The surface to be covered on this DUF3768 domain-containing protein from Sphingomonadales consists of a loop with exposed backbone, a neighbouring strand, a helical patch bearing hydrophobic side chains, and the edge of a second loop. The binder is a nanobody, numbered sequentially along its chain. Every structure and every effect on binding here is computed rather than measured.

Target: MLTEPIARAEQIAKLNDRARSGFDPSARIMFTRGCLDAFCSGDTQSGLVAQAELIKTMRRHSFEEDAYGERDFGAFTFRGEKVFFKVEYYDLNLEYGSEDPADASITARVVTIMLASEY

Starting nanobody: QVQLVETGGGSVQAGDSLTLSCAASERTSNINRIGWYRQVPGKEREPVAALLVLFELPNYADSVEGRFTISRDNAKNTMYLRMSSLKPEDTAVYYCAAASRTPRGKLIVYWGQGTQVTVSS

Backbone model:
């Protein structure tokens, strides 16, 4: 009984790790407008560098405080600003929430990087 | 309809190198990520390497970090996995995958048929 909820949470967490790491080809990684305005308002090249660095920082994030064990949310500092990321679970058409986030075959993950002030 | 075809698999000895190629049957301009995956019979398919194309940002599974390199030919619809210092545990069927975005924003994933890599000790 106790192991079932932990095993399911870890199944979801491993899928979230894959999405965050770029290993889930069906996952989407996106940035909020506020995040883009804060870091990517310069020229195109510096904006792409900032986005790549945000993704790298998210990939390195340590989940030492993860109450539900799903690794679906984190916070870090980037260029003096507090940034959040979250993983959300949709059906494959991105129309409704996933019926089972532990089932990769029916779930599309959206990883969103945002300013803490937008949360 | 886009199809991916893997080539370059084969049988080699531990310590050898091998380069896998993945060619698309049709040109696509909207590829935003590519990846290599592998599967051992009786196990789930696992990621090996992936590339976020817009950022030229690769990532690798821990087990292959430092030994494998993912790349893409800028002039062609061809992607590569350069594998060095091969080990018996690298034996698997290797699949390439590519993801593109439709004009409506839907992400479509294409998979290849797989190519066998066998590494003998």
């Amino acid at each position: 009984m106790l192991t079932e909820p932990i095993a399911r949470a870890e199944q979801i967490a491993k899928l979230n790790d894959r999405a965050r790491s770029g290993f889930d080809p069906s996952a989407r990684i996106m940035f909020t407008r506020g995040c883009l305005d804060a870091f990517c308002s310069g020229d195109t090249q510096s904006g792409l560098v900032a986005q790549a660095e945000l993704i790298k920082t998210m990939r390195r994030h340590s989940f030492e405080e993860d109450a539900y064990g799903e690794r679906d949310f984190g916070a870090f500092t980037f260029r003096g600003e507090k940034v959040f990321f979250k993983v959300e679970y949709y059906d494959l058409n991105l129309e409704y929430g996933s019926e089972d986030p532990a089932d990769a075959s029916i779930t599309a993950r959206v990883v969103t990087i945002m300013l803490a002030s937008e949360y | 309809q886009v199809q991916l075809v893997e080539t370059g698999g084969g049988s080699v000895q531990a310590g050898d190198s091998l380069t896998l190629s993945c060619a698309a049957s049709e040109r696509t301009s909207n590829i935003n990520r590519i990846g290599w995956y592998r599967q051992v019979p009786g196990k789930e398919r696992e990621p090996v390497a992936a590339l976020l194309v817009l950022f030229e940002l690769p990532n690798y599974a821990d087990s292959v970090e430092g030994r494998f390199t993912i790349s893409r030919d800028n002039a062609k619809n061809t992607m590569y996995l350069r594998m060095s210092s091969l080990k018996p545990e690298d034996t698997a069927v290797y699949y390439c995958a590519a993801a593109s975005r439709t004009p409506r924003g839907k992400l479509i994933v294409y998979w290849g048929q797989g190519t066998q890599v066998t590494v003998s000790s």

At the outset, the nanobody's Arg33, Tyr37 and Asn59 hydrogen-bond to the target backbone between Ser21 and Ala27. Its CDR2 residues Leu52, Leu54, Phe55 and Leu57 cover the target's helical patch, from Leu48 to Arg59. Each variant carries swaps in the nanobody and is compared with the reference, the best design so far.

Is the CDR2 variant p.Leu54Arg, p.Phe55Tyr, p.Leu57Gly an improvement over the starting design?

Result: No, it is a predicted step backward. The three original side chains lie on the helical patch, but the variant binds in a different pose. Arg54 forms salt bridges with target Glu70 and Asp72, Tyr55 meets target Phe73, Lys82 and Phe84, and Gly57 has no lasting partner. These contacts apparently fail to repay the lost hydrophobic packing.

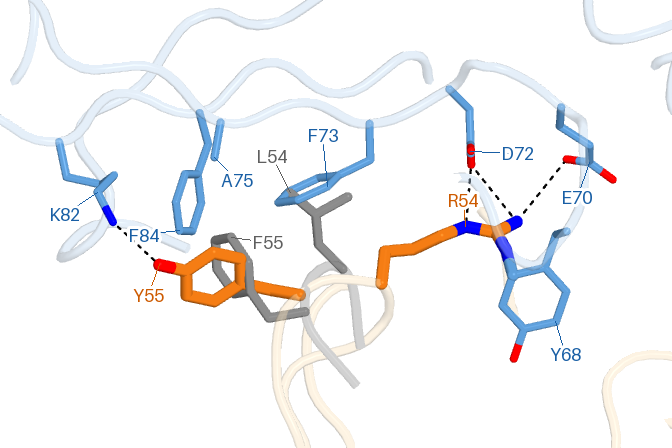
Swaps p.Phe55Tyr and p.Leu54Arg near target Glu70, Asp72, Phe73 and Lys82, with the old binder laid onto the new pose, old side chains gray, new ones orange and target residues blue. Throughout, dashed lines are the polar contacts of just the one model drawn; the text counts only contacts that most of the models share.

How would you characterise the binding outcome of p.Arg104Gly in CDR3?

Result: Predicted binding is severely impaired. Arg104 has no steady contact with the target, yet the variant finds no reliable pose. The contacts do not explain this, though glycine may make the loop too flexible.

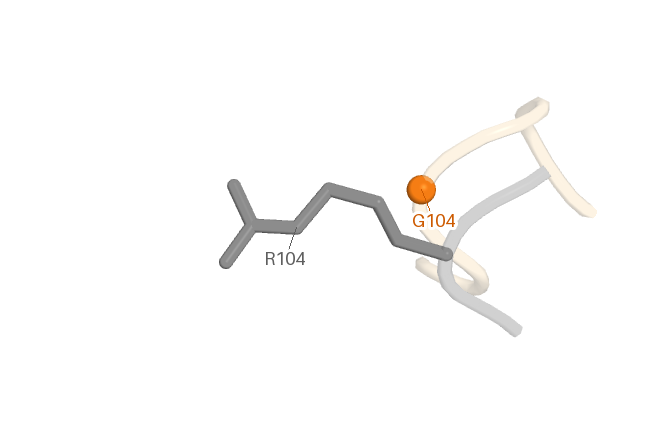
Swap p.Arg104Gly laid onto the earlier pose, with no target residue near enough to draw.

Would p.Arg101Phe in CDR3 count as an affinity-maturing change?

Result: Yes, it is predicted to mature affinity. Arg101 sits close to another positive charge, target Arg28, which Phe101 only grazes. Relief of repulsion is therefore a likelier cause than new packing. This variant becomes the reference.

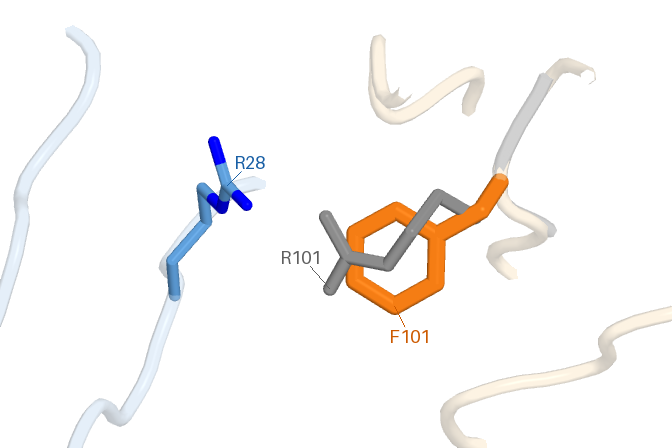
Swap p.Arg101Phe beside target Arg28.

True or false: p.Asn59Tyr in CDR2 strengthens binding?

Result: False; modelled binding gets much weaker. Asn59 hydrogen-bonds to the backbone of target Ser21 and rests against target Phe23 and Arg59. Tyrosine touches all three but loses the bond, suggesting that bulk cannot replace a short, well-placed amide.

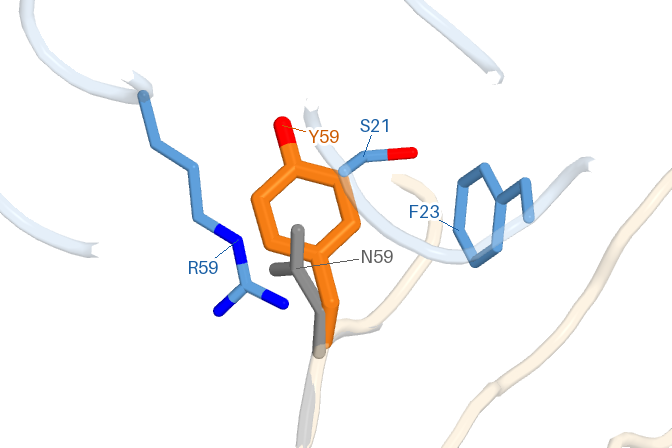
Swap p.Asn59Tyr among target Ser21, Phe23 and Arg59.

Is the variant with p.Leu57Phe and p.Pro58Ala in CDR2 and p.Phe101His in CDR3 an improvement over the reference?

Result: No, it is a large predicted step backward, with no dependable pose. In the reference, Leu57 lies against target Ile55, Lys56 and Arg59, the Pro58 backbone bonds to that same arginine, and Phe101 brushes target Arg28. A bulkier, less rigid CDR2 may fit poorly, but no single swap can be blamed.

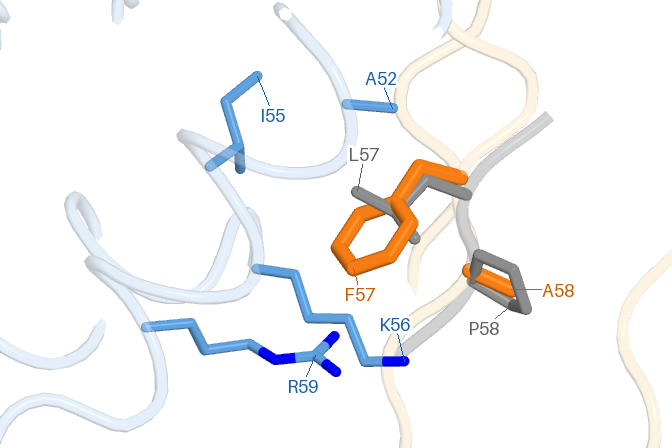
Swaps p.Leu57Phe and p.Pro58Ala by target Ala52, Ile55, Lys56 and Arg59.

What is the binding outcome of p.Lys106Asn in CDR3?

Result: Predicted binding is about unchanged. Lys106 hydrogen-bonds to the backbone of target Asn93, whereas the shorter asparagine merely skims target Arg28. That bond seems to contribute little, and the reference keeps its lysine.

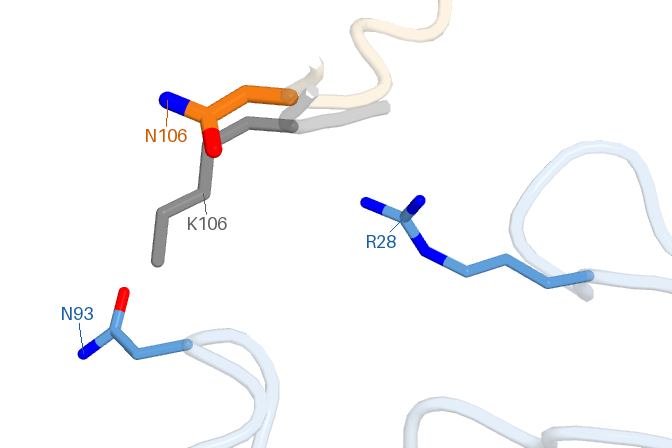
Swap p.Lys106Asn with target Arg28 and Asn93.

Would p.Phe55Ser and p.Asn59Ser in CDR2, with p.Lys106Arg in CDR3, mature affinity?

Result: No, computed affinity erodes sharply, and no convincing pose emerges. The swaps put at risk Phe55's packing against target Leu48, Gln51, Ala52 and Ile55, along with the hydrogen bonds to target Ser21 and Asn93. Two small serines plausibly leave CDR2 too little to grip with, although the three effects cannot be separated.

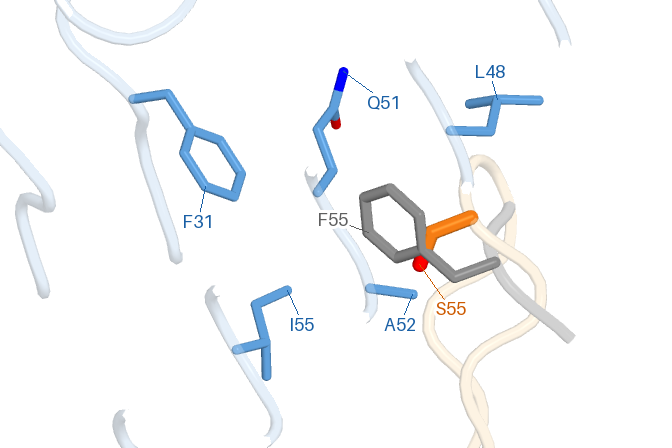
Swap p.Phe55Ser facing target Leu48, Gln51, Ala52 and Ile55.

True or false: p.Leu52Met in CDR2 strengthens binding?

Result: False; modelled binding is essentially unchanged. Methionine keeps leucine's contact with target Ile55 and also reaches target Ile29, while the nanobody's Arg33 stops packing against target Pro25. Either hydrophobic side chain seems to serve, and Leu52 stays.

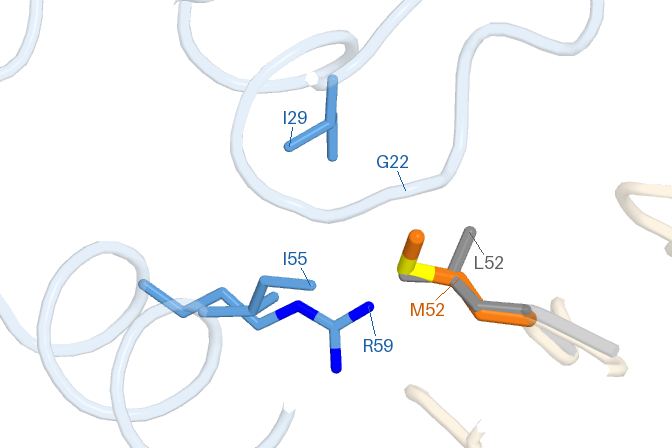
Swap p.Leu52Met near target Ile29 and Ile55.

Is the variant with p.Ala50Trp and p.Phe55Leu in CDR2 and p.Val109Ile in CDR3 an improvement?

Result: No, it is predicted to be far worse and has no trustworthy pose. In the reference, Ala50 sits against target Phe23, Phe55 on the helical patch, and Val109 against target Pro25 and Ser26. Tryptophan is by far the greatest increase in size, so crowding is a reasonable suspicion, though it is not tested alone.

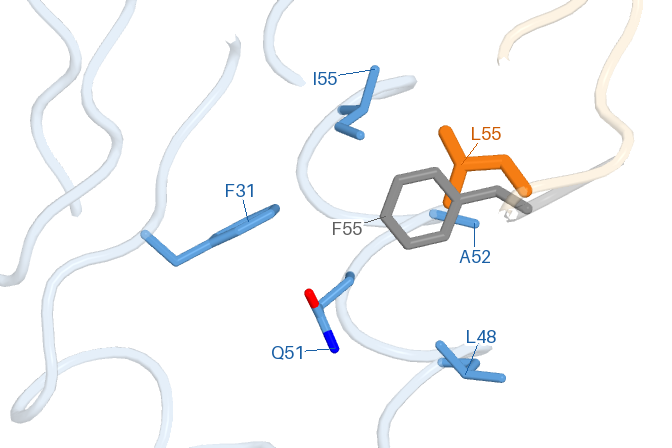
Swap p.Phe55Leu laid onto the earlier pose, near target Leu48, Gln51, Ala52 and Ile55.

How would you characterise binding after p.Phe55Arg alone?

Result: Predicted binding is greatly impaired. The ring that covers target Leu48, Gln51, Ala52 and Ile55 is gone, and the nanobody cannot be placed with confidence. This largely nonpolar patch probably offers a charged group nothing in exchange for the water it must shed.

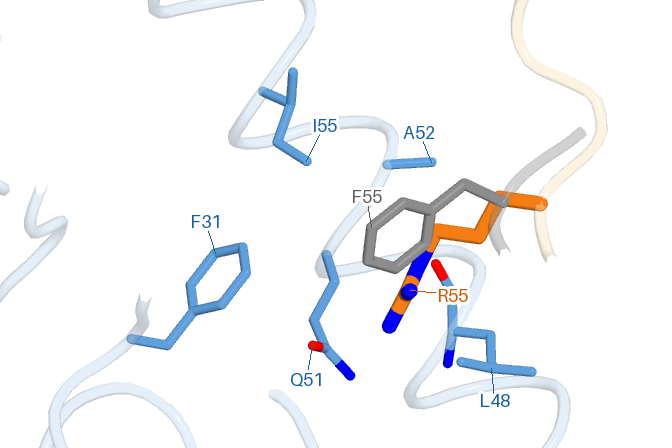
Swap p.Phe55Arg laid onto the earlier pose, facing target Leu48, Gln51, Ala52 and Ile55.

Would p.Phe55Leu in CDR2, with p.Ala99Ser and p.Lys106Arg in CDR3, be affinity-maturing?

Result: Yes, predicted affinity rises, and all three swaps enter the reference. Leu55 still covers target Leu48, Gln51 and Ala52, though no longer Ile55. Where Ala99 only grazes target Pro25, serine's hydroxyl bonds to its backbone. Arg106 trades the bond to target Asn93 for light contact with that residue and target Arg28.

Elsewhere, Leu57 reaches target Ala52, and Arg33 gains a bond to the backbone of target Gly22 while losing its packing against Pro25. The serine bond may drive the gain, but the credit cannot be assigned. Evidently Leu55 and Arg106 are acceptable in this company, which points suspicion at their partners in the earlier combinations.

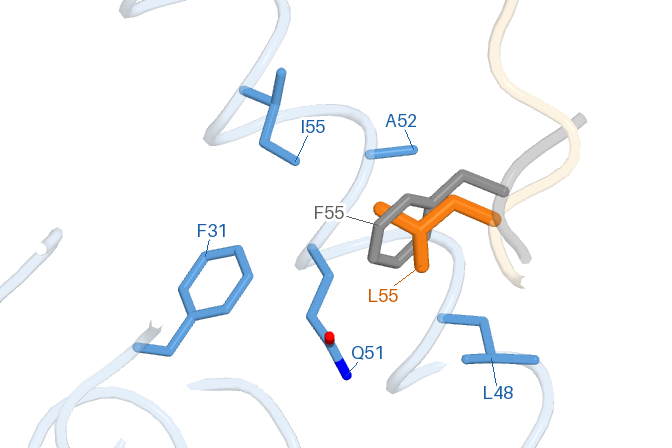
Swap p.Phe55Leu beside target Leu48, Gln51, Ala52 and Ile55.

True or false: p.Asn59Glu in CDR2 strengthens binding?

Result: False; computed binding gets far weaker, with no reliable pose. A negative charge near target Arg59 looks attractive, but glutamate is longer than asparagine and its side chain cannot donate a hydrogen bond. As with tyrosine, losing the bond to target Ser21 is a likely cost.

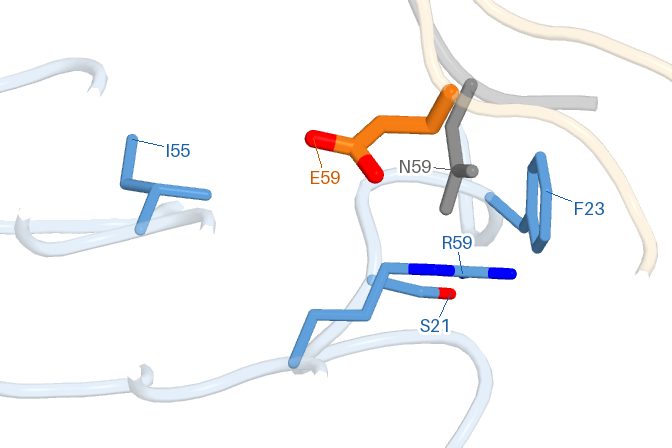
Swap p.Asn59Glu among target Ser21, Phe23, Ile55 and Arg59.

Is the CDR2 variant p.Ala50Arg an improvement over the reference?

Result: No, it is a large predicted step backward, without a settled pose. Alanine's methyl group fits against target Phe23. Both this variant and the one containing Trp50 suggest there is little room for more.

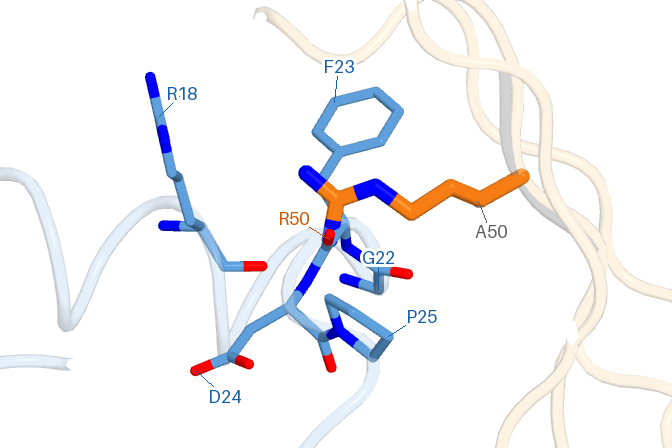
Swap p.Ala50Arg laid onto the earlier pose, near target Arg18, Phe23 and Pro25.

What is the binding outcome of p.Arg33Leu in CDR1?

Result: Predicted binding improves, and this variant becomes the reference. Arg33 hydrogen-bonds to the backbone of target Gly22, Asp24, Pro25 and Ala27. Leucine gives up all of that and nestles against target Gly22, Phe23 and Pro25. Meanwhile, the nanobody's Asn32 takes over bonding to target Ala27, and Ser99 adds packing against target Pro25. Arginine's bonds may scarcely repay the cost of burying its charge, leaving a nonpolar side chain the better bargain.

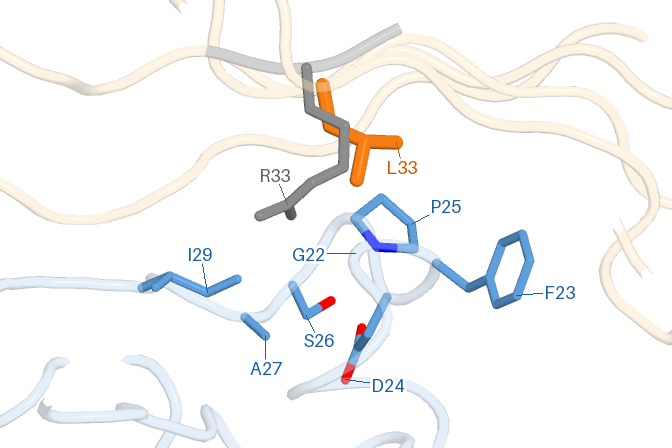
Swap p.Arg33Leu against target Gly22, Phe23, Pro25 and Ala27.

Would p.Asn32Tyr in CDR1 be considered affinity-maturing?

Result: No, modelled affinity stays flat. Tyrosine exchanges the bond to target Ala27 for one to the backbone of target Ile29, and leans on target Arg28. However, Leu33 loses contact with target Phe23, and Leu107 with target Ala27. Gains and losses seem to cancel, so Asn32 stays.

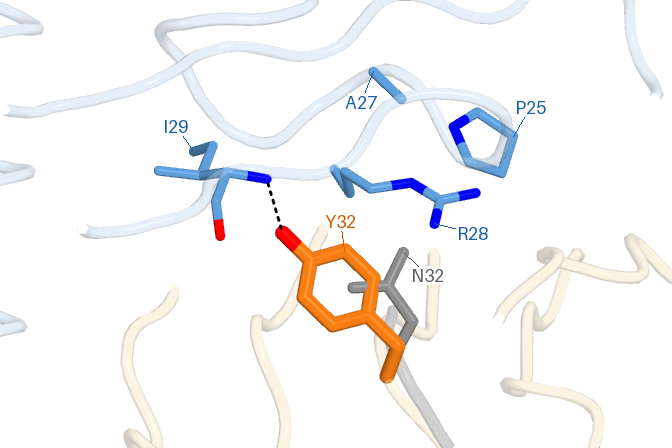
Swap p.Asn32Tyr by target Ala27, Arg28 and Ile29.

True or false: p.Leu57Val in CDR2, with p.Ser99Trp and p.Arg106Asn in CDR3, strengthens binding?

Result: False; predicted binding gets much weaker, and no credible pose remains. In the reference, Leu57 spans target Ala52, Ile55, Lys56 and Arg59, Ser99 bonds to target Pro25, and Arg106 rests on target Asn93. Valine may fall short of the helix and tryptophan may crowd the loop. Asn106, harmless earlier, is the least likely culprit.

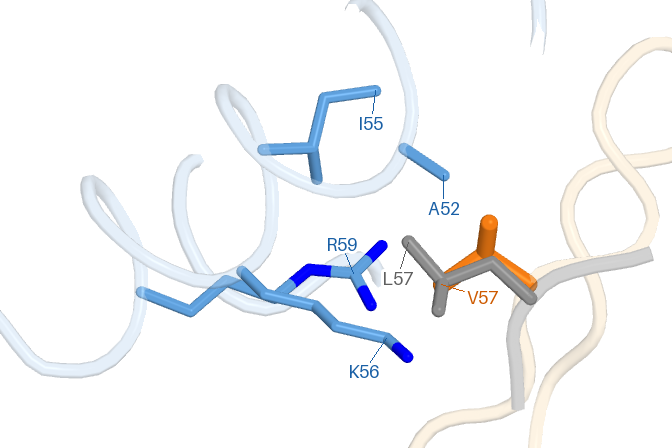
Swap p.Leu57Val facing target Ala52, Ile55, Lys56 and Arg59.

The best design overall carries p.Arg33Leu, p.Phe55Leu, p.Ala99Ser, p.Arg101Phe and p.Lys106Arg. It is predicted to bind far better than the starting nanobody, with a confidently modelled interface.

Final nanobody: QVQLVETGGGSVQAGDSLTLSCAASERTSNINLIGWYRQVPGKEREPVAALLVLLELPNYADSVEGRFTISRDNAKNTMYLRMSSLKPEDTAVYYCAASSFTPRGRLIVYWGQGTQVTVSS

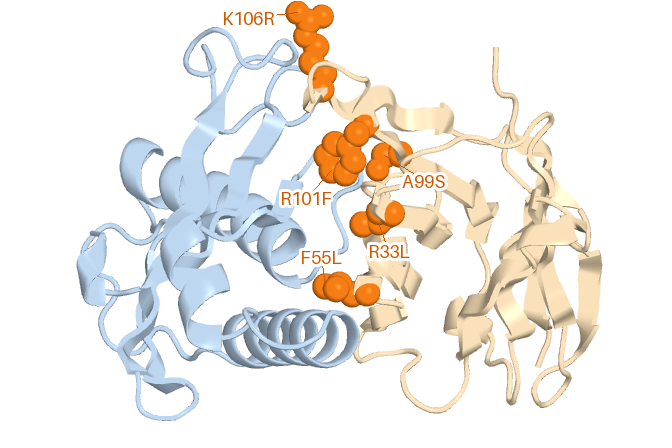
The whole final complex, with the target pale blue, the nanobody pale orange and the side chains that differ from the start as orange spheres.

What, then, does this target want from a binder? Around its Phe23 and Pro25, the predictions favor close nonpolar packing from the nanobody's Leu33 and small Ala50, supported by Pro47 and Val109. They also favor neutral side chains that bond to the target backbone: Asn59 most clearly, accompanied by Tyr37, Ser99 and either asparagine or tyrosine at position 32. Over the helical patch, they favor hydrophobic residues at nanobody positions 52, 55 and 57, with leucine serving at all three. Beside target Arg28, they prefer phenylalanine to a like charge at nanobody position 101, while position 106 appears tolerant.

In the nanobody, the predictions argue against bulk at position 50, arginine at 55, and replacing Asn59. They also disfavor glycine in place of Arg104, a reminder that a residue can matter without any steady contact with the target.